A binder for this site on a Surface antigen domain-containing protein from Cupriavidus has to meet two kinds of chemistry. The target's helices offer greasy side chains, while the neighboring strands mix aromatic rings with positive charges and backbone groups open to hydrogen bonding. The starting design, a 78-residue minibinder, lays a strand alongside the target's sheet and brings a helix up to the hydrophobic surface.

Target sequence: MRQIRSRHARVALLVLVMATAPAHAYFDYFLNGTVIGTLRKDEVPQYIHLYKDALANVPDGGTVPVQFPAVDRRPAITGTLTLERSRMEQGHKCRRVRSDLAQAGRKERWAGWFCQTPDGDWKRQTAKR

Starting design: ESYKIYVKIEGDYLNVLFKGDDDEFFSEIPLSFFGDDLTVEIVSYGDDYVNLRLYKDGKKYADIKFKYYDFYEYFDEQ

This is the structural model for those sequences.
């Protein structure tokens, strides 16, 4: 097969060119902008439980590990929750928490305030004036 | 109040920061997710997203919509 053998050698060269060229295609990419947004449905309540337990029990300066193993095509999630500070606001305990997460080489941080409700639950504080 | 949005390429990473008064969200994404030797431009943005354009060798390479997922709003529903 005269042309096929010659074309096979050029096909190997074309494969190298295609490895550089297809990356220029007219793709629109949508990223899930958050690591936490890749949690499975059954992992969401686990993370919320971990978060609320940390808010209730971990002292300022303390950390709690975060671990969700790889599953299907979702890479593993690892990281920490850090309880940074506490303050009292209008008789309610409020705490600042920082999450530091990693997944497949990307990193993500969130930081914000949560306040305890009268029944002992925790809700995100929204800054308002 | 809306977030201030900062985007840059630093080393081998694309960095995206949404910064509010009392909270923030930061993401650091390896450029290898998209390719090598890229530059970035903000094309448009809103309260929870930014549209980015990546360039390679001065040519448009890709358009990316980075959408912030506010998990912590969902937290209050539990």

Every structure and binding outcome here is computed rather than measured. Each variant makes its swaps in the binder and is compared with the working design, the best so far, which begins as the starting design.

Would S to D at position 27 and Y to M at position 74 disrupt binding to the target? No, predicted binding looks undisturbed. S27 only brushes the target, whereas D27 forms a salt bridge with the target's R106 but also lies near its E108, so attraction and repulsion may cancel. M74 rests against the target's V44, as Y74 does. The working design stays as it is.

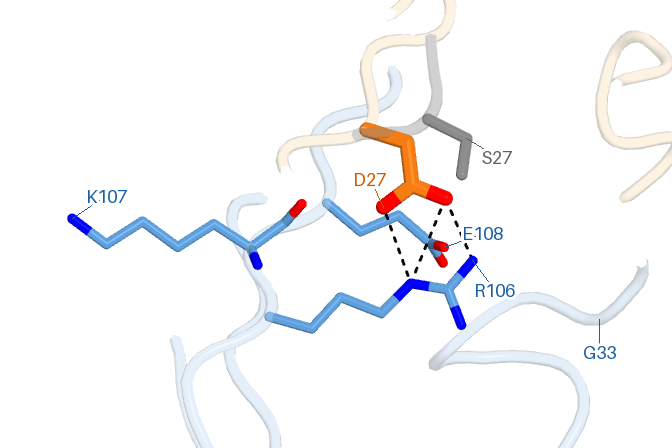
S to D at position 27 near the target's G33, R106, K107 and E108, with the old side chain gray, the new one orange and target residues blue. Only one of the repeated predictions is pictured each time, with dashes for its possible hydrogen bonds; only those that persist from model to model count as bonds in the text.

If we swap K to L at position 65 and Y to F at position 69, do we lose affinity? No, modelled affinity holds, and the working design is unchanged. The backbone hydrogen bond from position 65 moves from the target's L31 to G33. Y69, in a loop, lies against the target's T34, I36 and G37, while F69 merely grazes W110, suggesting that this packing is dispensable.

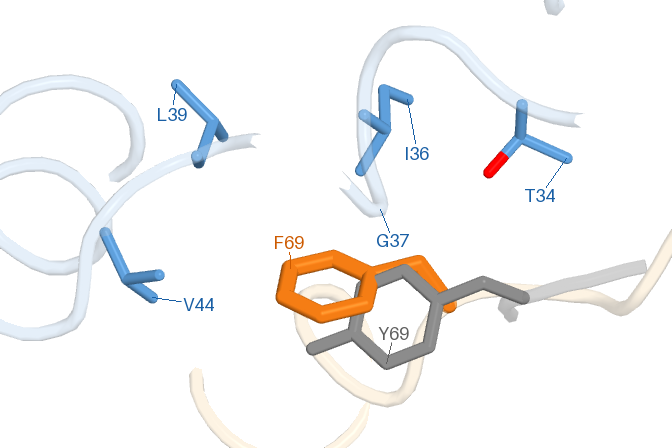
Y to F at position 69, with the target's T34, I36, G37, L39 and V44.

Does F to V at position 34, with F to L at position 66, weaken binding? No, predicted binding looks unaffected, and neither swap is adopted. Position 34 goes from no steady contact to a faint one with the target's F27, and L66 loosens the hold F66 had on the target's G33. The binder shifts, and its I29 and F33 find new hydrophobic partners, which may compensate.

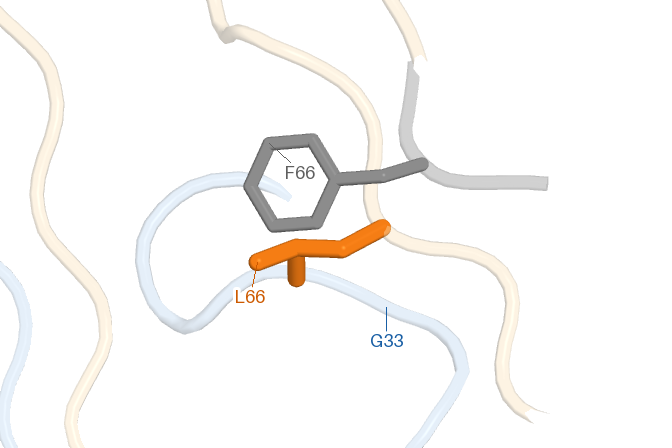
F to L at position 66, beside the target's G33.

Would K to N at position 56 and F to D at position 75 disrupt binding? Yes, predicted binding is severely disrupted, and the variant is dropped. Position 56 has no steady target contact either way. F75, on the binder's helix, nestles among the target's I48, Y51, K52, F114 and W122. D75 loses them all, and the binder's F71 and Y72 lose packing too. The likely cause is a small, charged group replacing a ring on a largely hydrophobic surface.

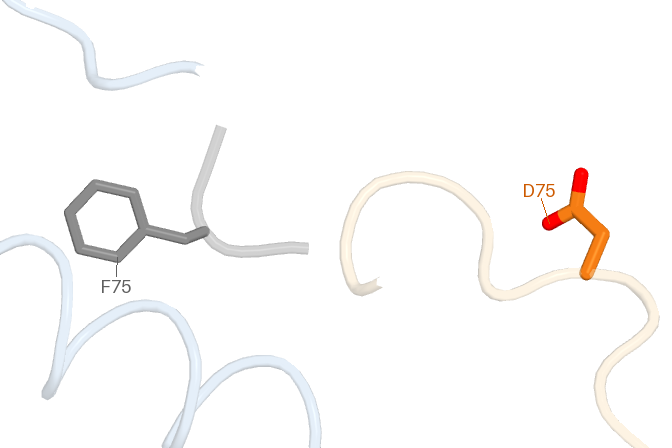
F to D at position 75, with the old binder laid onto the new pose and no target residue close enough to draw.

If we swap P to H at position 30 and D to R at position 63, do we lose affinity? Yes, modelled affinity falls, so both are discarded. H30 adds a backbone hydrogen bond to the target's G105 but gives up proline's contact with R106. R63 gains a salt bridge to the target's D28. Yet the binder moves, and its F71 and F75 lose the target's I48 and K52, respectively. The new polar bonds apparently fail to repay the losses.

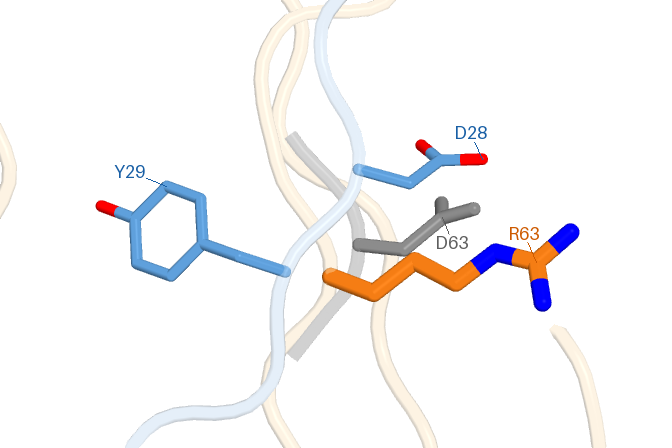
D to R at position 63 by the target's D28 and Y29, with the old binder laid onto the new pose.

Does A to W at position 62, with F to L at position 66, weaken binding? Yes, it is predicted to, and the variant is set aside. W62 presses on the target's F27, which alanine hardly reaches, while L66 exchanges packing on the target's G33 for a glancing contact with L31. Since L66 was tolerated earlier, suspicion falls on the bulky tryptophan or the combination, though the contacts show no clear cause.

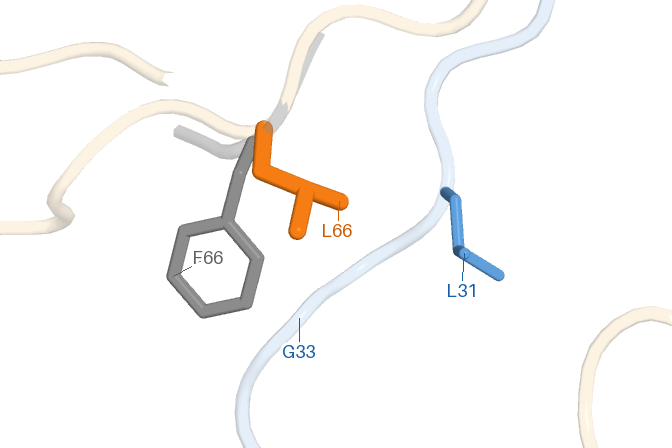
F to L at position 66, with the target's L31 and G33.

Would F to L at position 33 and K to A at position 65 disrupt binding? No, computed binding is about the same, and neither is kept. Position 33 trades the target's A104 for its F30, one nonpolar partner for another. A65 retains the backbone hydrogen bond to the target's L31 and adds one to G33. Such bonds need no lysine side chain.

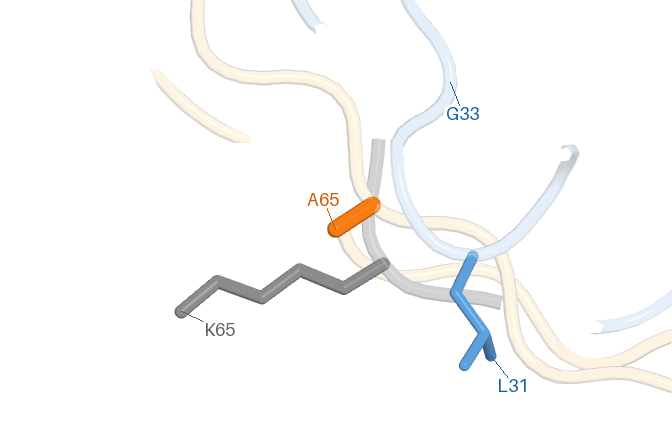
K to A at position 65 near the target's L31 and G33, with the old binder laid onto the new pose.

If we swap Y to F at position 61 and K to R at position 65, do we lose affinity? No, predicted affinity is maintained, and the working design stands. Neither ring at position 61 holds a target contact, and R65 bonds through its backbone to the target's G33 instead of L31. With leucine, alanine and arginine all tolerated, position 65 seems to contribute mainly backbone.

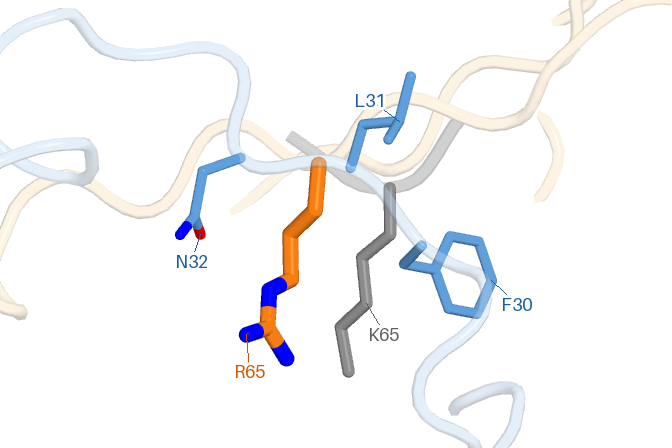
K to R at position 65 near the target's F30, L31 and N32, with the old binder laid onto the new pose.

Does Y to L at position 61, with Y to F at position 69, weaken binding? No, modelled binding looks unaffected, and nothing carries forward. Position 61 again stays clear of the target. F69 keeps the target's I36 but lets go of T34 and G37, a further sign that the tyrosine hydroxyl matters little here.

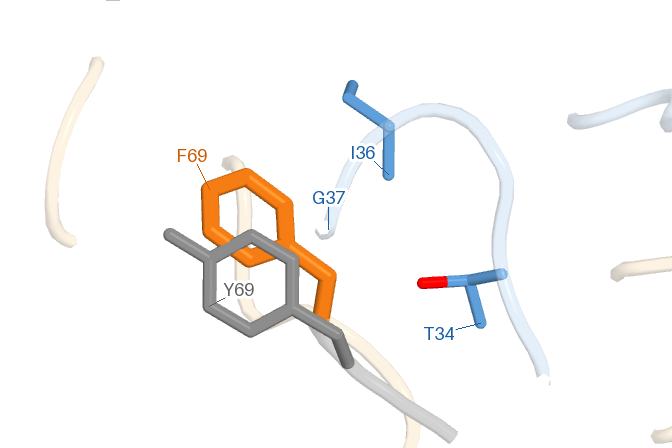
Y to F at position 69, with the target's T34, I36 and G37.

Would E to W at position 28 and Y to N at position 68 disrupt binding? Yes, predicted binding suffers, and the swaps are rejected. W28 keeps the backbone bond to the target's K107 and spreads over K107, E108 and R109, but it removes a negative charge beside a basic strand. N68 loses tyrosine's light touch on the target's T34 and W110, and the binder's F25 also leaves W110. Either swap could be responsible.

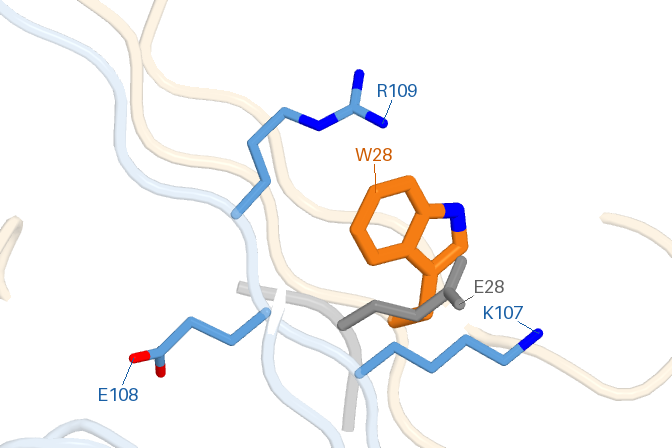
E to W at position 28, against the target's K107, E108 and R109.

If we swap D to N at position 23 and D to E at position 70, do we lose affinity? Yes, computed affinity drops, so we keep the working design. Position 23 only skims the target around A111 and G112 in either form, and position 70 makes no steady contact. The binder shifts, however, pulling its F71 off the target's Y47 and I48 and its Y72 off F114. The local contacts do not explain that movement.

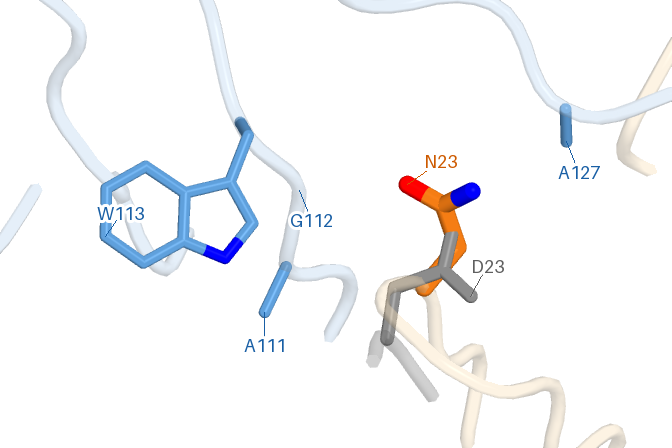
D to N at position 23 near the target's A111, G112 and W113, with the old binder laid onto the new pose.

Does E to V at position 24, with F to E at position 34, weaken binding? Yes, the predicted loss is large, and both are discarded. V24 preserves the backbone bond to the target's A111 but cannot form glutamate's salt bridge with R109, and the binder's F26 slips off R109 as well. Position 34 has no steady target contact before or after, though a charge there might unsettle the binder's own fold. The blame cannot be divided.

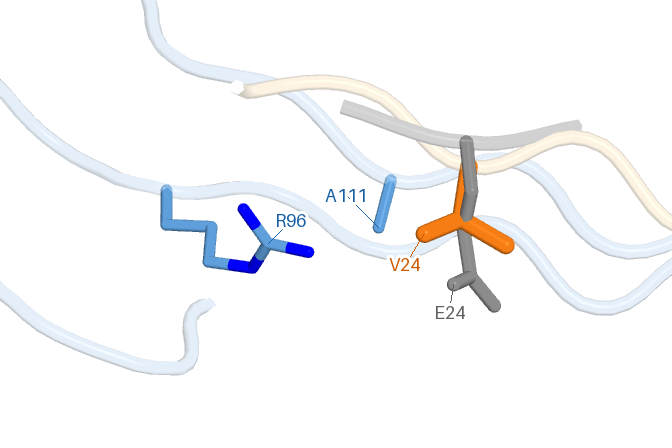
E to V at position 24 near the target's R96 and A111, with the old binder laid onto the new pose.

Would D to S at position 23 and E to D at position 24 disrupt binding? No, predicted binding holds level, and the working design remains. S23 turns a marginal contact into a hydrogen bond with the target's R124. D24 keeps the backbone bond to the target's A111 and moves its salt bridge from R109 to R96. The binder's F26 again leaves R109, so the comparison with valine suggests that the acid at position 24 matters more than that packing.

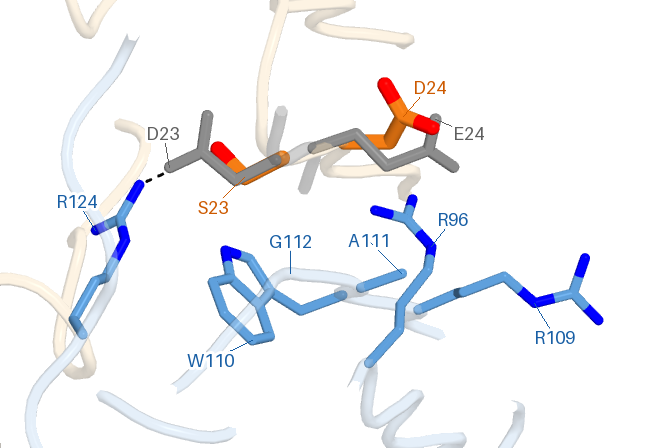
E to D at position 24 and D to S at position 23, with the target's R96, R109, A111 and R124.

If we swap Y to F at position 13 and E to F at position 28, do we lose affinity? Yes, modelled affinity falls sharply, and the variant is dropped. Either ring at position 13 just grazes the target's G105. F28 keeps the backbone bond to the target's K107 and leans on that residue, while the binder's helix loses I48 and K52 and picks up other contacts. Both aromatic replacements for E28 have now fared poorly, hinting that an acid suits this basic stretch, although neither was tested alone.

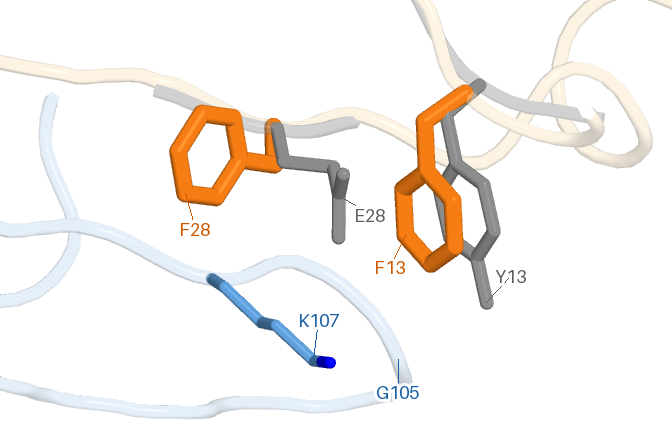
E to F at position 28 and Y to F at position 13 by the target's G105 and K107, with the old binder laid onto the new pose.

Does D to N at position 22, with I to F at position 64, weaken binding? Yes, the prediction is weaker binding, and neither is kept. N22 still bonds to the target's R96 but no longer rests on W113. F64 settles against the target's F27 and L31, where isoleucine only brushed L31. The binder's F71 and F75 meanwhile lose the target's I48, K52 and F114 between them, so the extra bulk may draw the helix out of place.

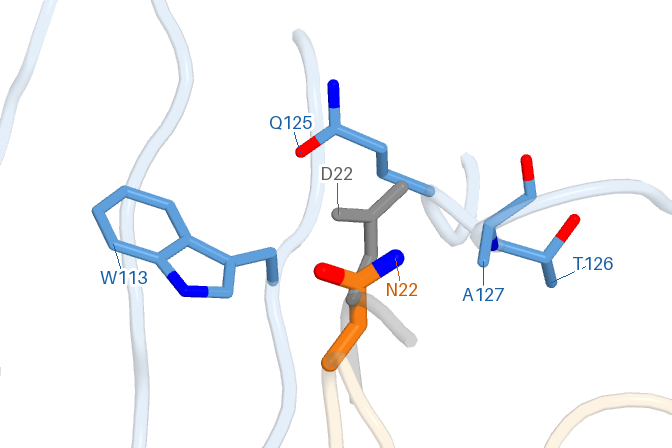
D to N at position 22, with the target's W113, Q125, T126 and A127.

Would D to E at position 23 and E to P at position 73 disrupt binding? Yes, computed binding is worse, and the variant is set aside. E23 reaches more target residues than D23, but only faintly. P73 loses a slight contact with the target's R124 and, lacking a backbone NH, may distort the binder's helix. That would fit the neighboring F71 moving from the target's Y47 and I48 to T34 and E108.

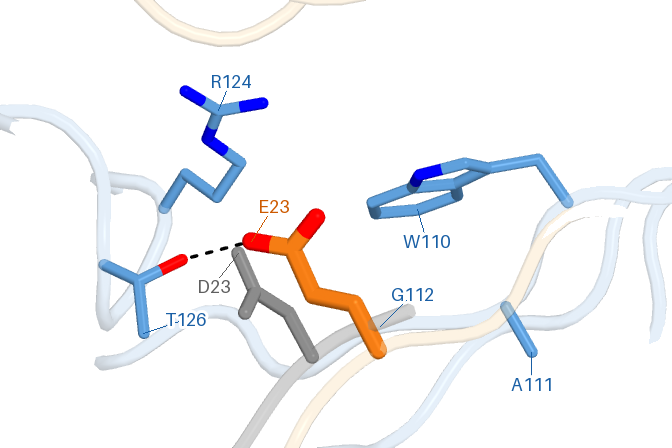
D to E at position 23, near the target's W110, A111, G112 and R124.

If we swap Y to L at position 72 and E to V at position 73, do we lose affinity? Yes, predicted affinity declines, and the working design stays. Y72 lies against the target's W110, F114 and R124, whereas L72 reaches only R124. V73 also loses its light touch on R124. Leucine probably lacks the reach and flat face these aromatic partners favor, though valine, a poor helix former, may contribute.

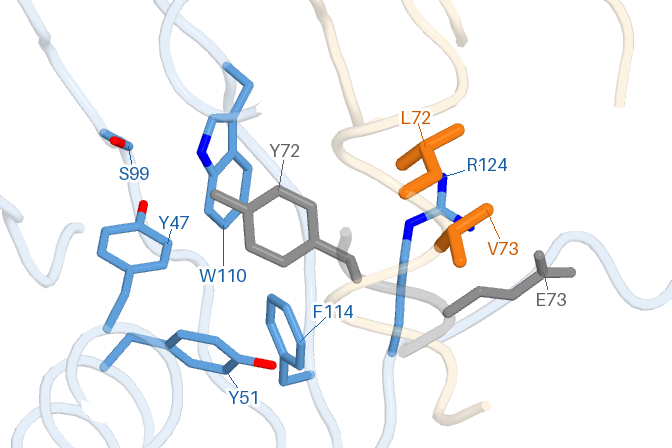
Y to L at position 72 and E to V at position 73, with the target's Y47, Y51, W110, F114 and R124.

Does S to R at position 27, with Y to W at position 72, weaken binding? No, it is predicted to strengthen it, and this variant becomes the working design. Where serine made only glancing contacts, R27 hydrogen-bonds to the backbone of the target's G33, despite the like charge of R106 nearby. W72 keeps the target's W110, F114 and R124 and extends to I48 and Y51. Both the added bond and the broader ring could help.

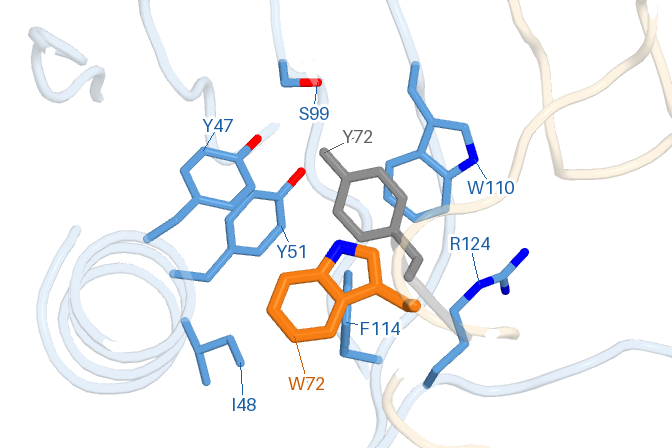
Y to W at position 72, among the target's Y47, I48, Y51, W110, F114 and R124.

Would W to Y at position 72 and D to E at position 76 disrupt binding? No, predicted binding improves, and both are kept. In the shifted pose, Y72 gives up the target's I48 and R124, retains Y51, W110 and F114, packs against I36 and Y47, and hydrogen-bonds to Y47 and S99. D76 had only a faint contact with the target's R124 in the working design, whereas the longer E76 lies along K123 and R124 and bonds to the R124 backbone. Either swap may contribute, but tryptophan is evidently not required.

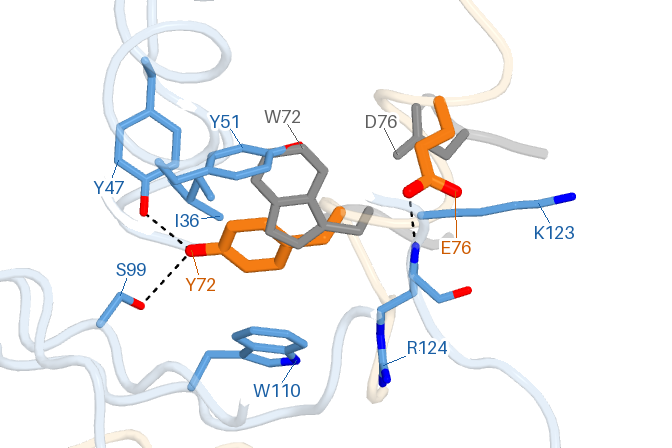
W to Y at position 72 and D to E at position 76, with the target's I36, Y47, S99, W110, K123 and R124.

This last variant is the best overall, with a confidently modelled interface and predicted binding far better than the start's. Because position 72 has returned to tyrosine, the net swaps are just S to R at position 27 and D to E at position 76.

Final design: ESYKIYVKIEGDYLNVLFKGDDDEFFREIPLSFFGDDLTVEIVSYGDDYVNLRLYKDGKKYADIKFKYYDFYEYFEEQ

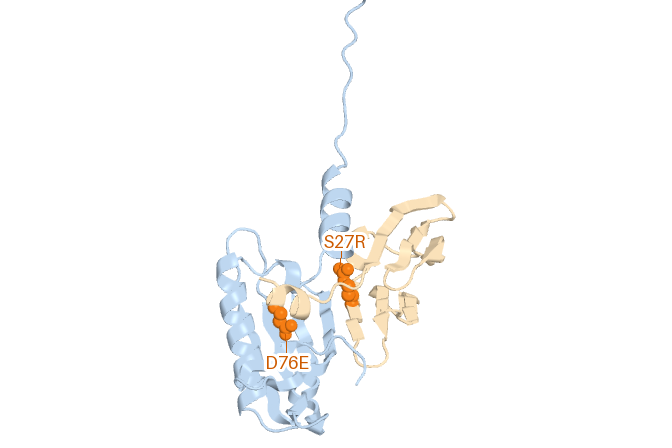
The whole final complex, with the target pale blue, the binder pale orange and the side chains that differ from the start as orange spheres.

For this target, the predictions favor a binder helix with aromatic rings at positions 71, 72 and 75, covering the hydrophobic surface around the target's I36, Y47, I48, Y51, W110 and F114. Tyrosine at position 72 supplies both packing and hydrogen bonds, and glutamate at position 76 reaches the target's K123 and R124. They also favor a strand whose positions 24, 26 and 28 pair with the backbone of the target's A111, R109 and K107, with acids at 24 and 28 and an arginine at 27 that bonds to the target's L31 and G33 backbone. Binder positions 61, 65 and 69 appear forgiving.

The predictions disfavor aspartate at binder position 75, leucine at 72, proline in the helix, valine at 24 and aromatics at 28, although each came with a second swap. Extra bulk at 62 or 64 also fares poorly, and new contacts at the edge seem a poor trade when they cost the helix its hydrophobic packing.